# Fitting a Minibinder to a DinB Superfamily Protein

A loop phenylalanine, surrounded by side chains from both binder helices and the loop between them, marked the site on this target, a DinB superfamily protein from Flavobacteriaceae. All structures and outcomes here were computed, and none was tested by experiment.

Target sequence: MADKSINKLTAQLAKIEGLIPKKDVKNPSVSKVSIGWQVDHALKVFNAVSEWTENSNPNEYQYKFNLMRTVLFPLGYFPRGKVKAPKAVLPPEIISAEDLISQIQIAKSHIEKLEVLPKNAFYKHFIFGKLPKRKTLRFLYMHTNHHLKIVNDILNK

Starting minibinder, 67 residues: QKDLKDMSAEEMEEEFGKQAREIREKMKKAKKNGEKDGSFSLFYSEEEVVAMIKRARIVLKDLIKNQ

Predicted starting complex, target first:
Amino acid sequence: MADKSINKLTAQLAKIEGLIPKKDVKNPSVSKVSIGWQVDHALKVFNAVSEWTENSNPNEYQYKFNLMRTVLFPLGYFPRGKVKAPKAVLPPEIISAEDLISQIQIAKSHIEKLEVLPKNAFYKHFIFGKLPKRKTLRFLYMHTNHHLKIVNDILNK
Amino acid sequence: QKDLKDMSAEEMEEEFGKQAREIREKMKKAKKNGEKDGSFSLFYSEEEVVAMIKRARIVLKDLIKNQ
């Protein structure tokens, strides 16, 4: 039986793939940037977090209580209006369909790798601390969902 | 392992202050050193980090009130 988290991530990537034809659509009342910007940023974060987690040493994972994670993680909260994303995950001025397709293919290969990782493979989150596999998959879902909600608002408001 | 319901309101406030201070110190170091810390430089602006800390304080106050 497939992991529910893995299935949700796969469904999100399929939704992103269907949005590529609308990459240049903008709605300034919702966001200063295009749909292409939103999905490119989400894919860059997805792929970077996946790579970090895959390269972690599971034997170095130690549970540590984290109040911010405990309070915030159940909410899935991410603020909007972040035009100051770091350069490493900042989309370029011109976002090609070919680049988006390439990033999606890389993300799909990451899903396969993430699925078989040990439970203590982890991502070191700046606020939430070390996230073991299950929490990292949840983080990927919540972060991608945040940007897809913005895309939905761009299209429908 | 530690759980919120094992903490007094005073313990929660102290832990919140400690973690908020640690996060602010990490932001200062990352800003001075450029994008050297991959976890910070890849994913969050200062505005986003501040907004998340503020949200956490609101939720924590709500949890303390409802204890």

That phenylalanine was the target's Phe126. The binder also covered a helical patch formed by the target's Leu67, Met68, Val71 and Leu72. Each step changed the baseline, the best design so far, and was carried forward only if it improved the prediction.

## The connecting loop and second helix

Under F43I/R57Y, the predicted affinity moved downward. In the binder's loop, Phe43 had rested against the target's Val45, Ala48, Val49 and Tyr123, and the smaller isoleucine no longer reached Val49. Binder position 57 made no lasting contact either way, but its effect could not be separated.

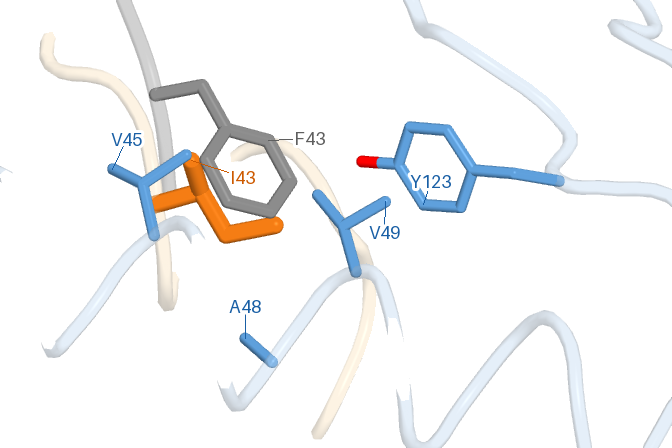
F43I beside target Val45, Ala48, Val49 and Tyr123, with the old side chain gray, the new one orange and target residues blue. Throughout, dashed lines are the polar contacts of just the one model drawn; the text goes by what most predictions agree on, which may be fewer bonds.

Following V59K, the binder was predicted to bind more weakly. Lysine still met the target's Val71, as valine had, but a charged group probably suited this nonpolar patch poorly.

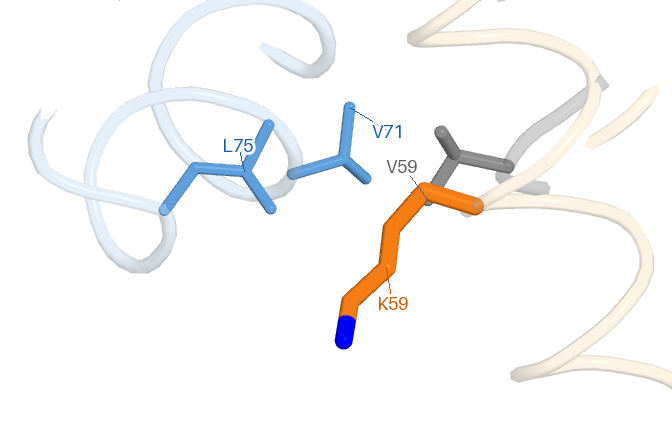
V59K beside target Val71 and Leu75.

Variant S45T/E47Y was computed to be looser than the baseline. The binder's Glu47 had formed a salt bridge with target Lys84, whereas tyrosine lay against Val83 and Pro86. Binder Thr45 only grazed target Leu90. The new nonpolar contacts apparently did not repay the cost of the pair.

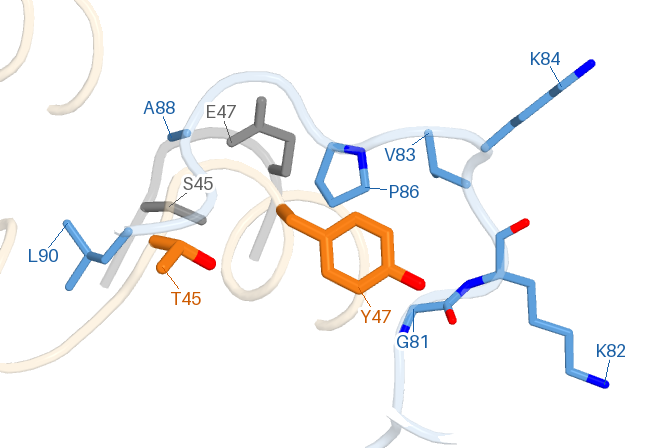
S45T/E47Y near target Val83, Lys84, Pro86 and Leu90.

## The first helix and the loop aromatics

Under A20G, the modelled affinity fell. The binder's Ala20 had only brushed target Met68, so little contact was lost. Glycine's flexibility may instead have destabilized the first helix.

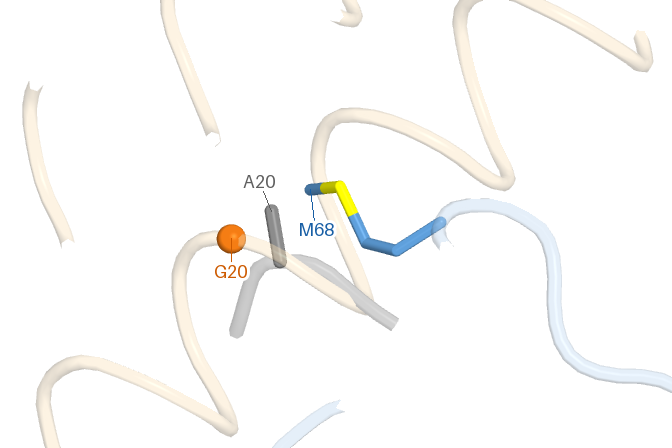
A20G beside target Met68.

Following F16A/L42M/Y44N, predicted binding was far weaker. The binder's Phe16 had covered target Leu67 and Met68, but alanine scarcely reached Leu67. Binder Asn44 lost tyrosine's hydrogen bond and packing with target His125, and binder Met42 held no stable contact. The whole binder shifted, plausibly because it lost two aromatic supports at once.

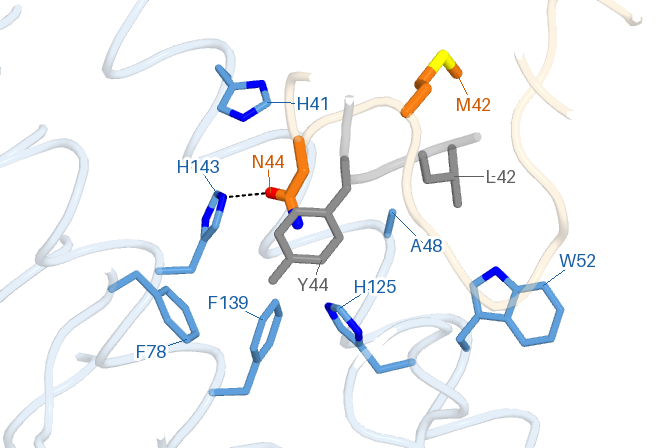
L42M/Y44N among target His41, Ala48, His125 and Phe139.

Variant F16I/E35K/F43W was predicted to be much looser than the baseline. The binder's Ile16 still met target Leu67 and Met68, and binder position 35 stayed off the interface. Tryptophan at 43 kept target Val45 but exchanged Ala48, Val49 and Tyr123 for Phe139. Its larger ring may have fitted poorly, though no change was isolated.

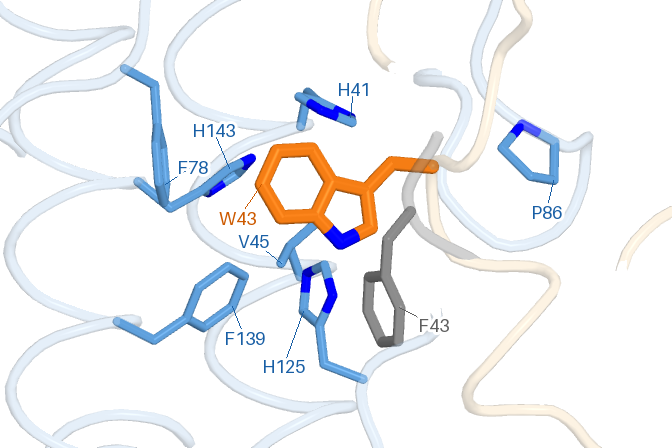
F43W among target His41, Val45, His125 and Phe139.

## The face of the second helix and its adjoining loop

Under R55Y/A56V, the computed affinity declined. Both binder positions retained target Leu72. Tyrosine traded target Tyr77 for Leu75 and Pro79, while valine added Met68 and Val71. However, the binder's Ala51 and Met52 lost contacts, suggesting that the new side chains displaced their neighbors.

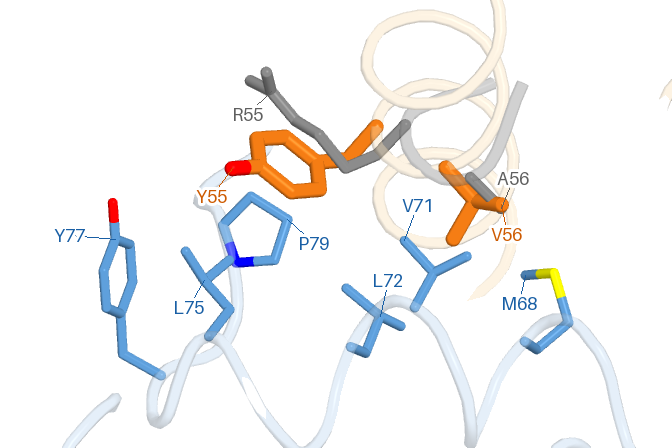
R55Y/A56V against target Met68, Val71, Leu72, Leu75, Tyr77 and Pro79.

Following L42F/E48N, the binder was expected to hold more weakly. Its Asn48 left target Pro79 for Val83 and a hydrogen bond to the Lys84 backbone. Its Phe42 merely skimmed target Pro86, and its Phe43 lost target Ala48 and Val49. Disturbed loop packing may have outweighed the new bond.

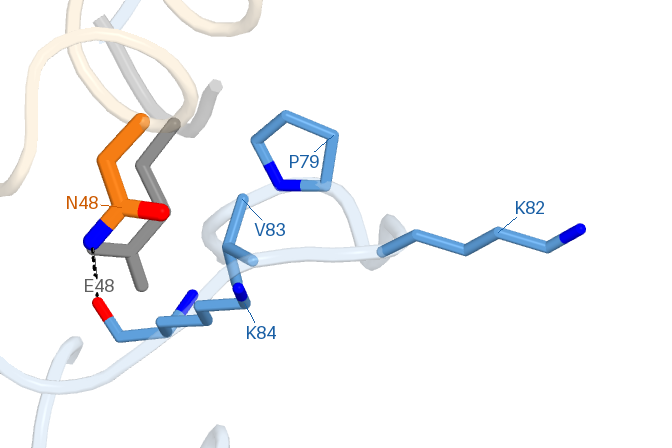
E48N near target Pro79, Val83 and Lys84.

Variant F40L/V49T was predicted to be on par with the baseline and was not kept. The binder's Leu40 lost phenylalanine's contact with target Phe126, and its more polar Thr49 only grazed Phe126 and Ile127, where valine had packed. Those contacts therefore seemed to contribute little.

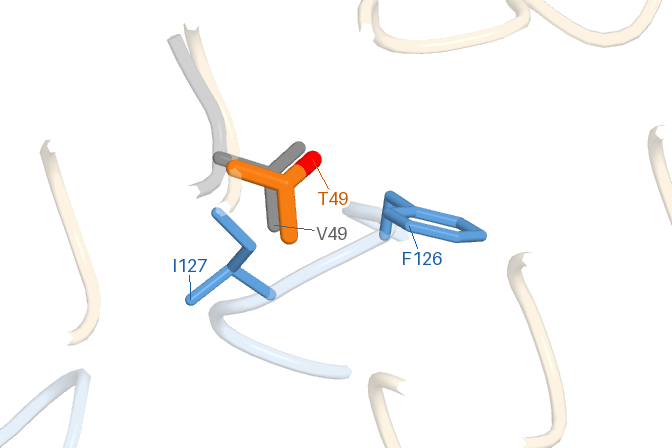
V49T beside target Phe126 and Ile127.

Under E47D, the predicted affinity hardly moved, and the baseline stood. The shorter aspartate gave up the salt bridge to target Lys84 and touched Val83. Loss of that bridge alone was thus an unlikely explanation for the S45T/E47Y result.

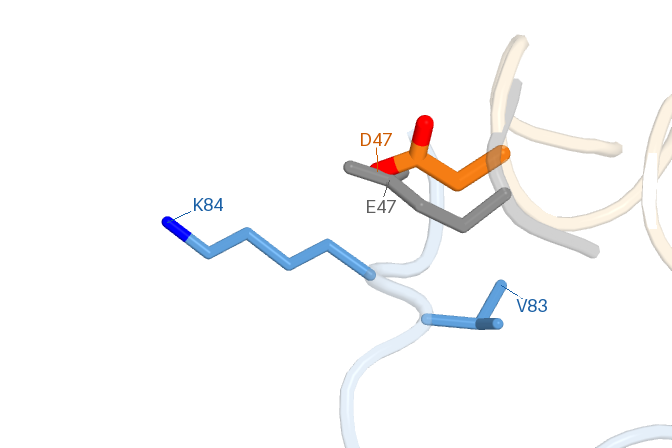
E47D beside target Val83 and Lys84.

Following Y44N/R55I, modelled binding weakened. The binder's Asn44 again failed to hydrogen-bond with target His125, probably being too short. Its Ile55 kept target Leu72 but exchanged Tyr77 for Pro79. Either loss could have mattered.

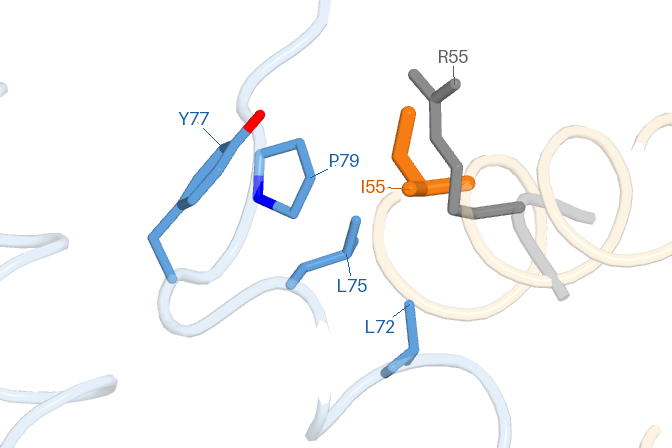
R55I near target Leu72, Tyr77 and Pro79.

## Around the target's Phe126 loop

Variant S39Q/F40A/F43I was predicted to be tighter and became the baseline. The binder's Ser39 had hardly reached the target, whereas the longer glutamine lay against Trp52, Tyr123 and Phe126, hydrogen-bonding to Tyr123 and the backbone of Lys124 and Phe126. Binder Ala40 still met target Phe126, and binder Ile43 met target Val45 and Phe139. Glutamine offered a plausible explanation but was never tested alone, and F43I had earlier appeared in a losing pair.

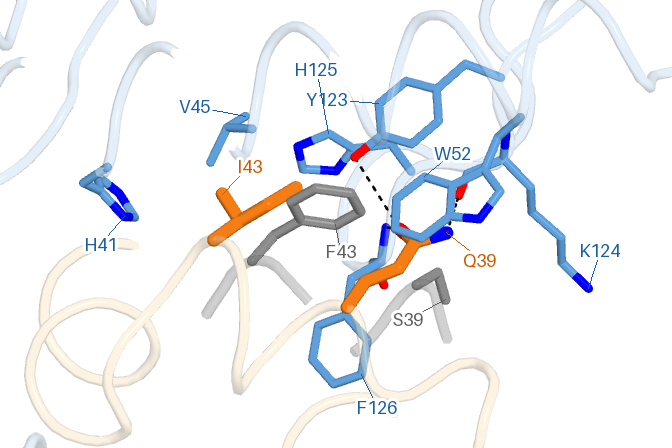
S39Q/F43I among target Val45, Trp52, Tyr123, Lys124 and Phe126.

Under Y44K/M52Q, the predicted affinity dropped sharply. The binder could no longer be placed reliably, so its new contacts were unknown. Its Tyr44 had bonded to target His125, and its Met52 had nestled among target Leu72, Pro79, Ile127 and Phe128. Charged and polar replacements probably suited these largely nonpolar surroundings badly.

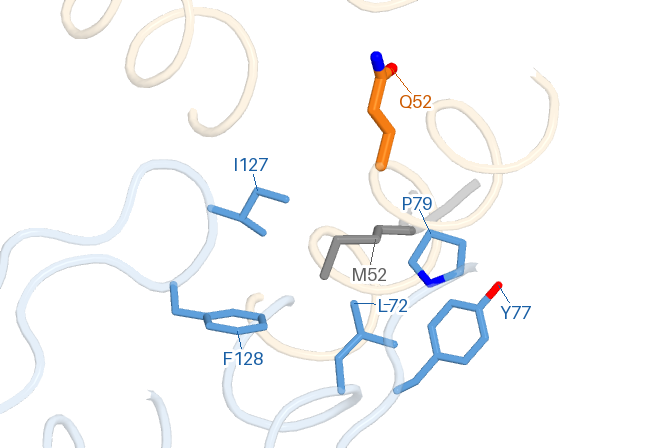
M52Q, laid onto the earlier design's pose, among target Leu72, Pro79, Ile127 and Phe128.

## The target's Leu67 patch

Following L60D, the binder was predicted to bind far more weakly. Its Leu60 had rested on target Leu67, and the variant found no dependable binding position. Burying a carboxylate against leucine would be costly, and aspartate also favors helices less.

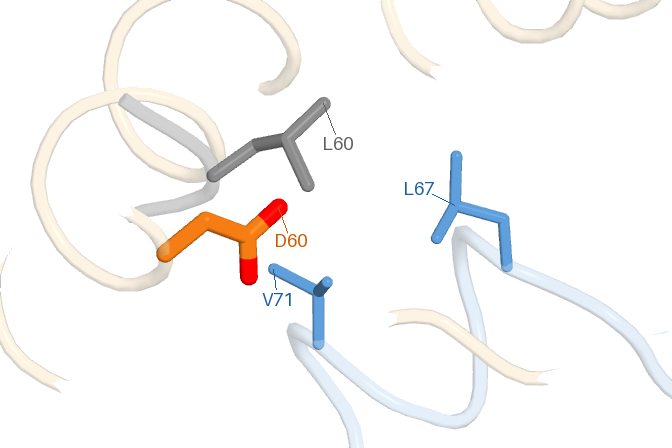
L60D, laid onto the earlier design's pose, beside target Leu67 and Val71.

Variant Q19I/R55F/A56I was computed to be far looser than the baseline. Its placement was uncertain. The binder's Gln19 had hydrogen-bonded to the backbone of target Met68, which an isoleucine side chain cannot do. The other replacements may also have crowded target Leu72, where the binder's Arg55 and Ala56 had sat.

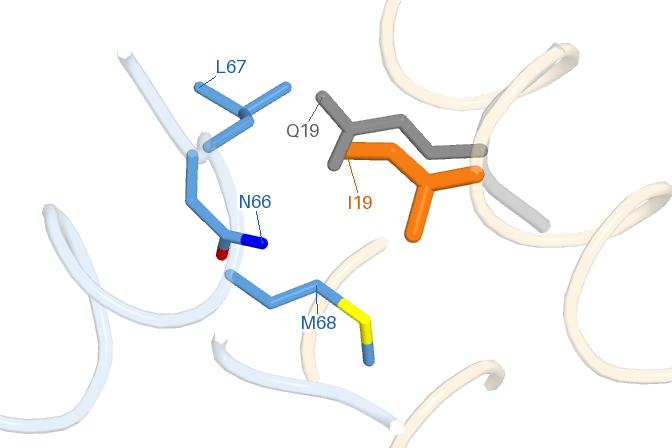
Q19I beside target Asn66, Leu67 and Met68.

Under L4Y/E15T/S45Q, the modelled affinity fell steeply. The binder's Tyr4 and Thr15 kept their respective target partners, Thr70 and Leu67, and its position 45 remained marginal. Binder Gln19 lost its packing with target Leu67, but the contacts did not explain so large a fall.

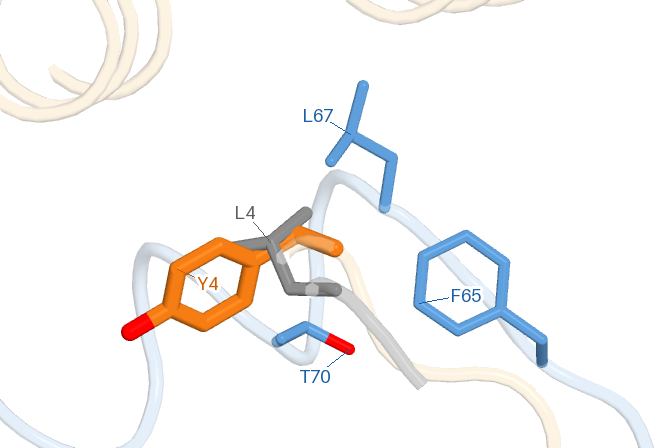
L4Y near target Phe65, Leu67 and Thr70.

## Along the binder's helices and loop

Following K28E, predicted binding was stronger, and the change joined the baseline. Neither side chain at this first-helix position made lasting contact with the target. Reversing the charge may have helped through long-range electrostatics or helix stability, but the contacts gave no answer.

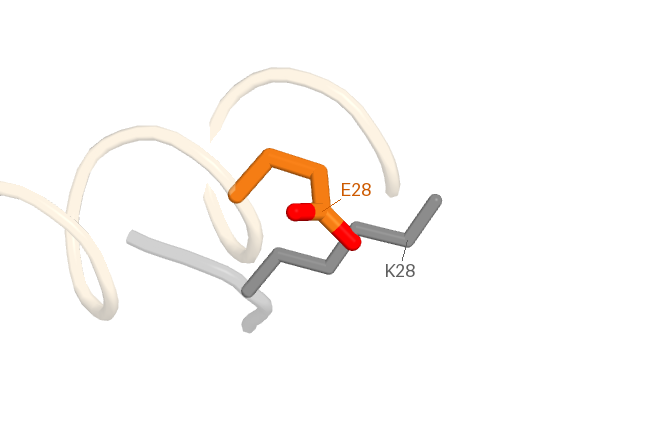
K28E, with no target residue close enough to be drawn.

Variant Q19E/L63I was predicted to be tighter than the baseline and replaced it. The binder's Glu19 preserved glutamine's hydrogen bonds to the backbone of target Leu67 and Met68. Backbone NH groups at the start of a helix generally welcome a negative charge, which may have favored glutamate. Binder Ile63 met target Val71 as leucine had, and the credit could not be divided.

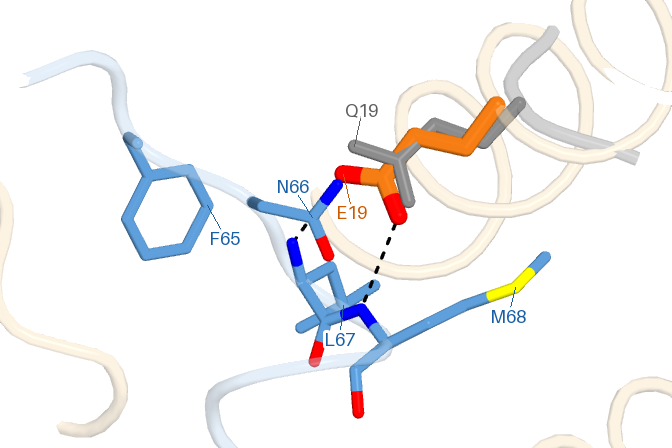
Q19E beside target Phe65, Asn66, Leu67 and Met68.

Under Y44F/R55L, the computed affinity moved downward. The binder's Phe44 touched target His125, Phe139 and His143 but lacked the hydroxyl that had bonded to His125. Its Leu55 kept target Leu72 and traded Tyr77 for Leu75 and Pro79. Broader nonpolar contact apparently did not replace what tyrosine and arginine had supplied.

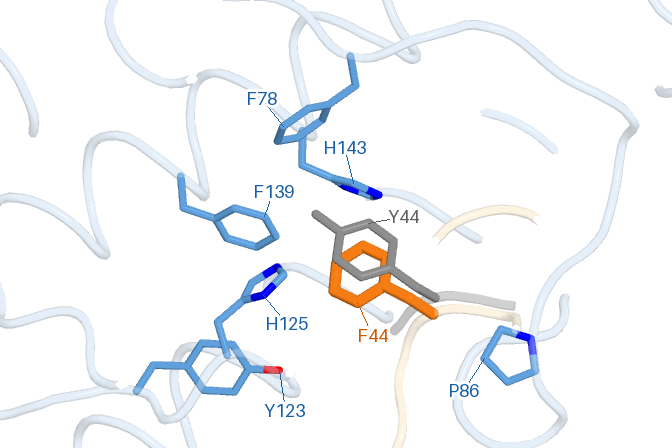
Y44F among target Phe78, His125, Phe139 and His143.

## The whole interface

The best design carried Q19E/K28E/S39Q/F40A/F43I/L63I and was predicted to bind far better than the starting one.

Final sequence: QKDLKDMSAEEMEEEFGKEAREIREKMEKAKKNGEKDGQASLIYSEEEVVAMIKRARIVLKDIIKNQ

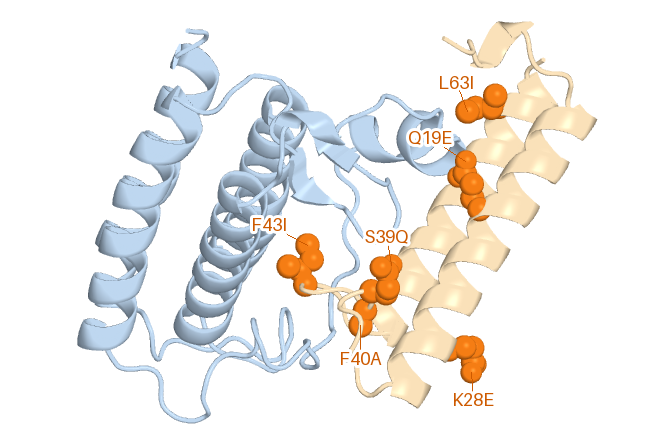
The final complex, with the target pale blue, the binder pale orange and side chains that differ from the start as orange spheres.

The predictions favored a nonpolar binder face, with Phe16, Ile23, Met52, a small Ala56, Val59 and Leu60 spanning the target's Leu67 patch and Phe126 loop. They also favored a hydrogen-bond acceptor at binder position 19 facing the target backbone, tyrosine at 44 for target His125, and arginine at 55 along target Leu72 and Tyr77. Every variant that replaced Tyr44 or Arg55 fared worse, though always with accompanying changes.

Glutamate at binder position 28 helped on its own. The binder's Gln39, Ala40 and Ile43 were favored only as a set, and the glutamine's contacts did not persist in the final model. The salt bridge to target Lys84 appeared dispensable. The predictions disfavored lysine at binder position 59, aspartate at 60, glycine at 20, and combinations that gained nonpolar contact at the expense of established hydrogen bonds or neighboring packing.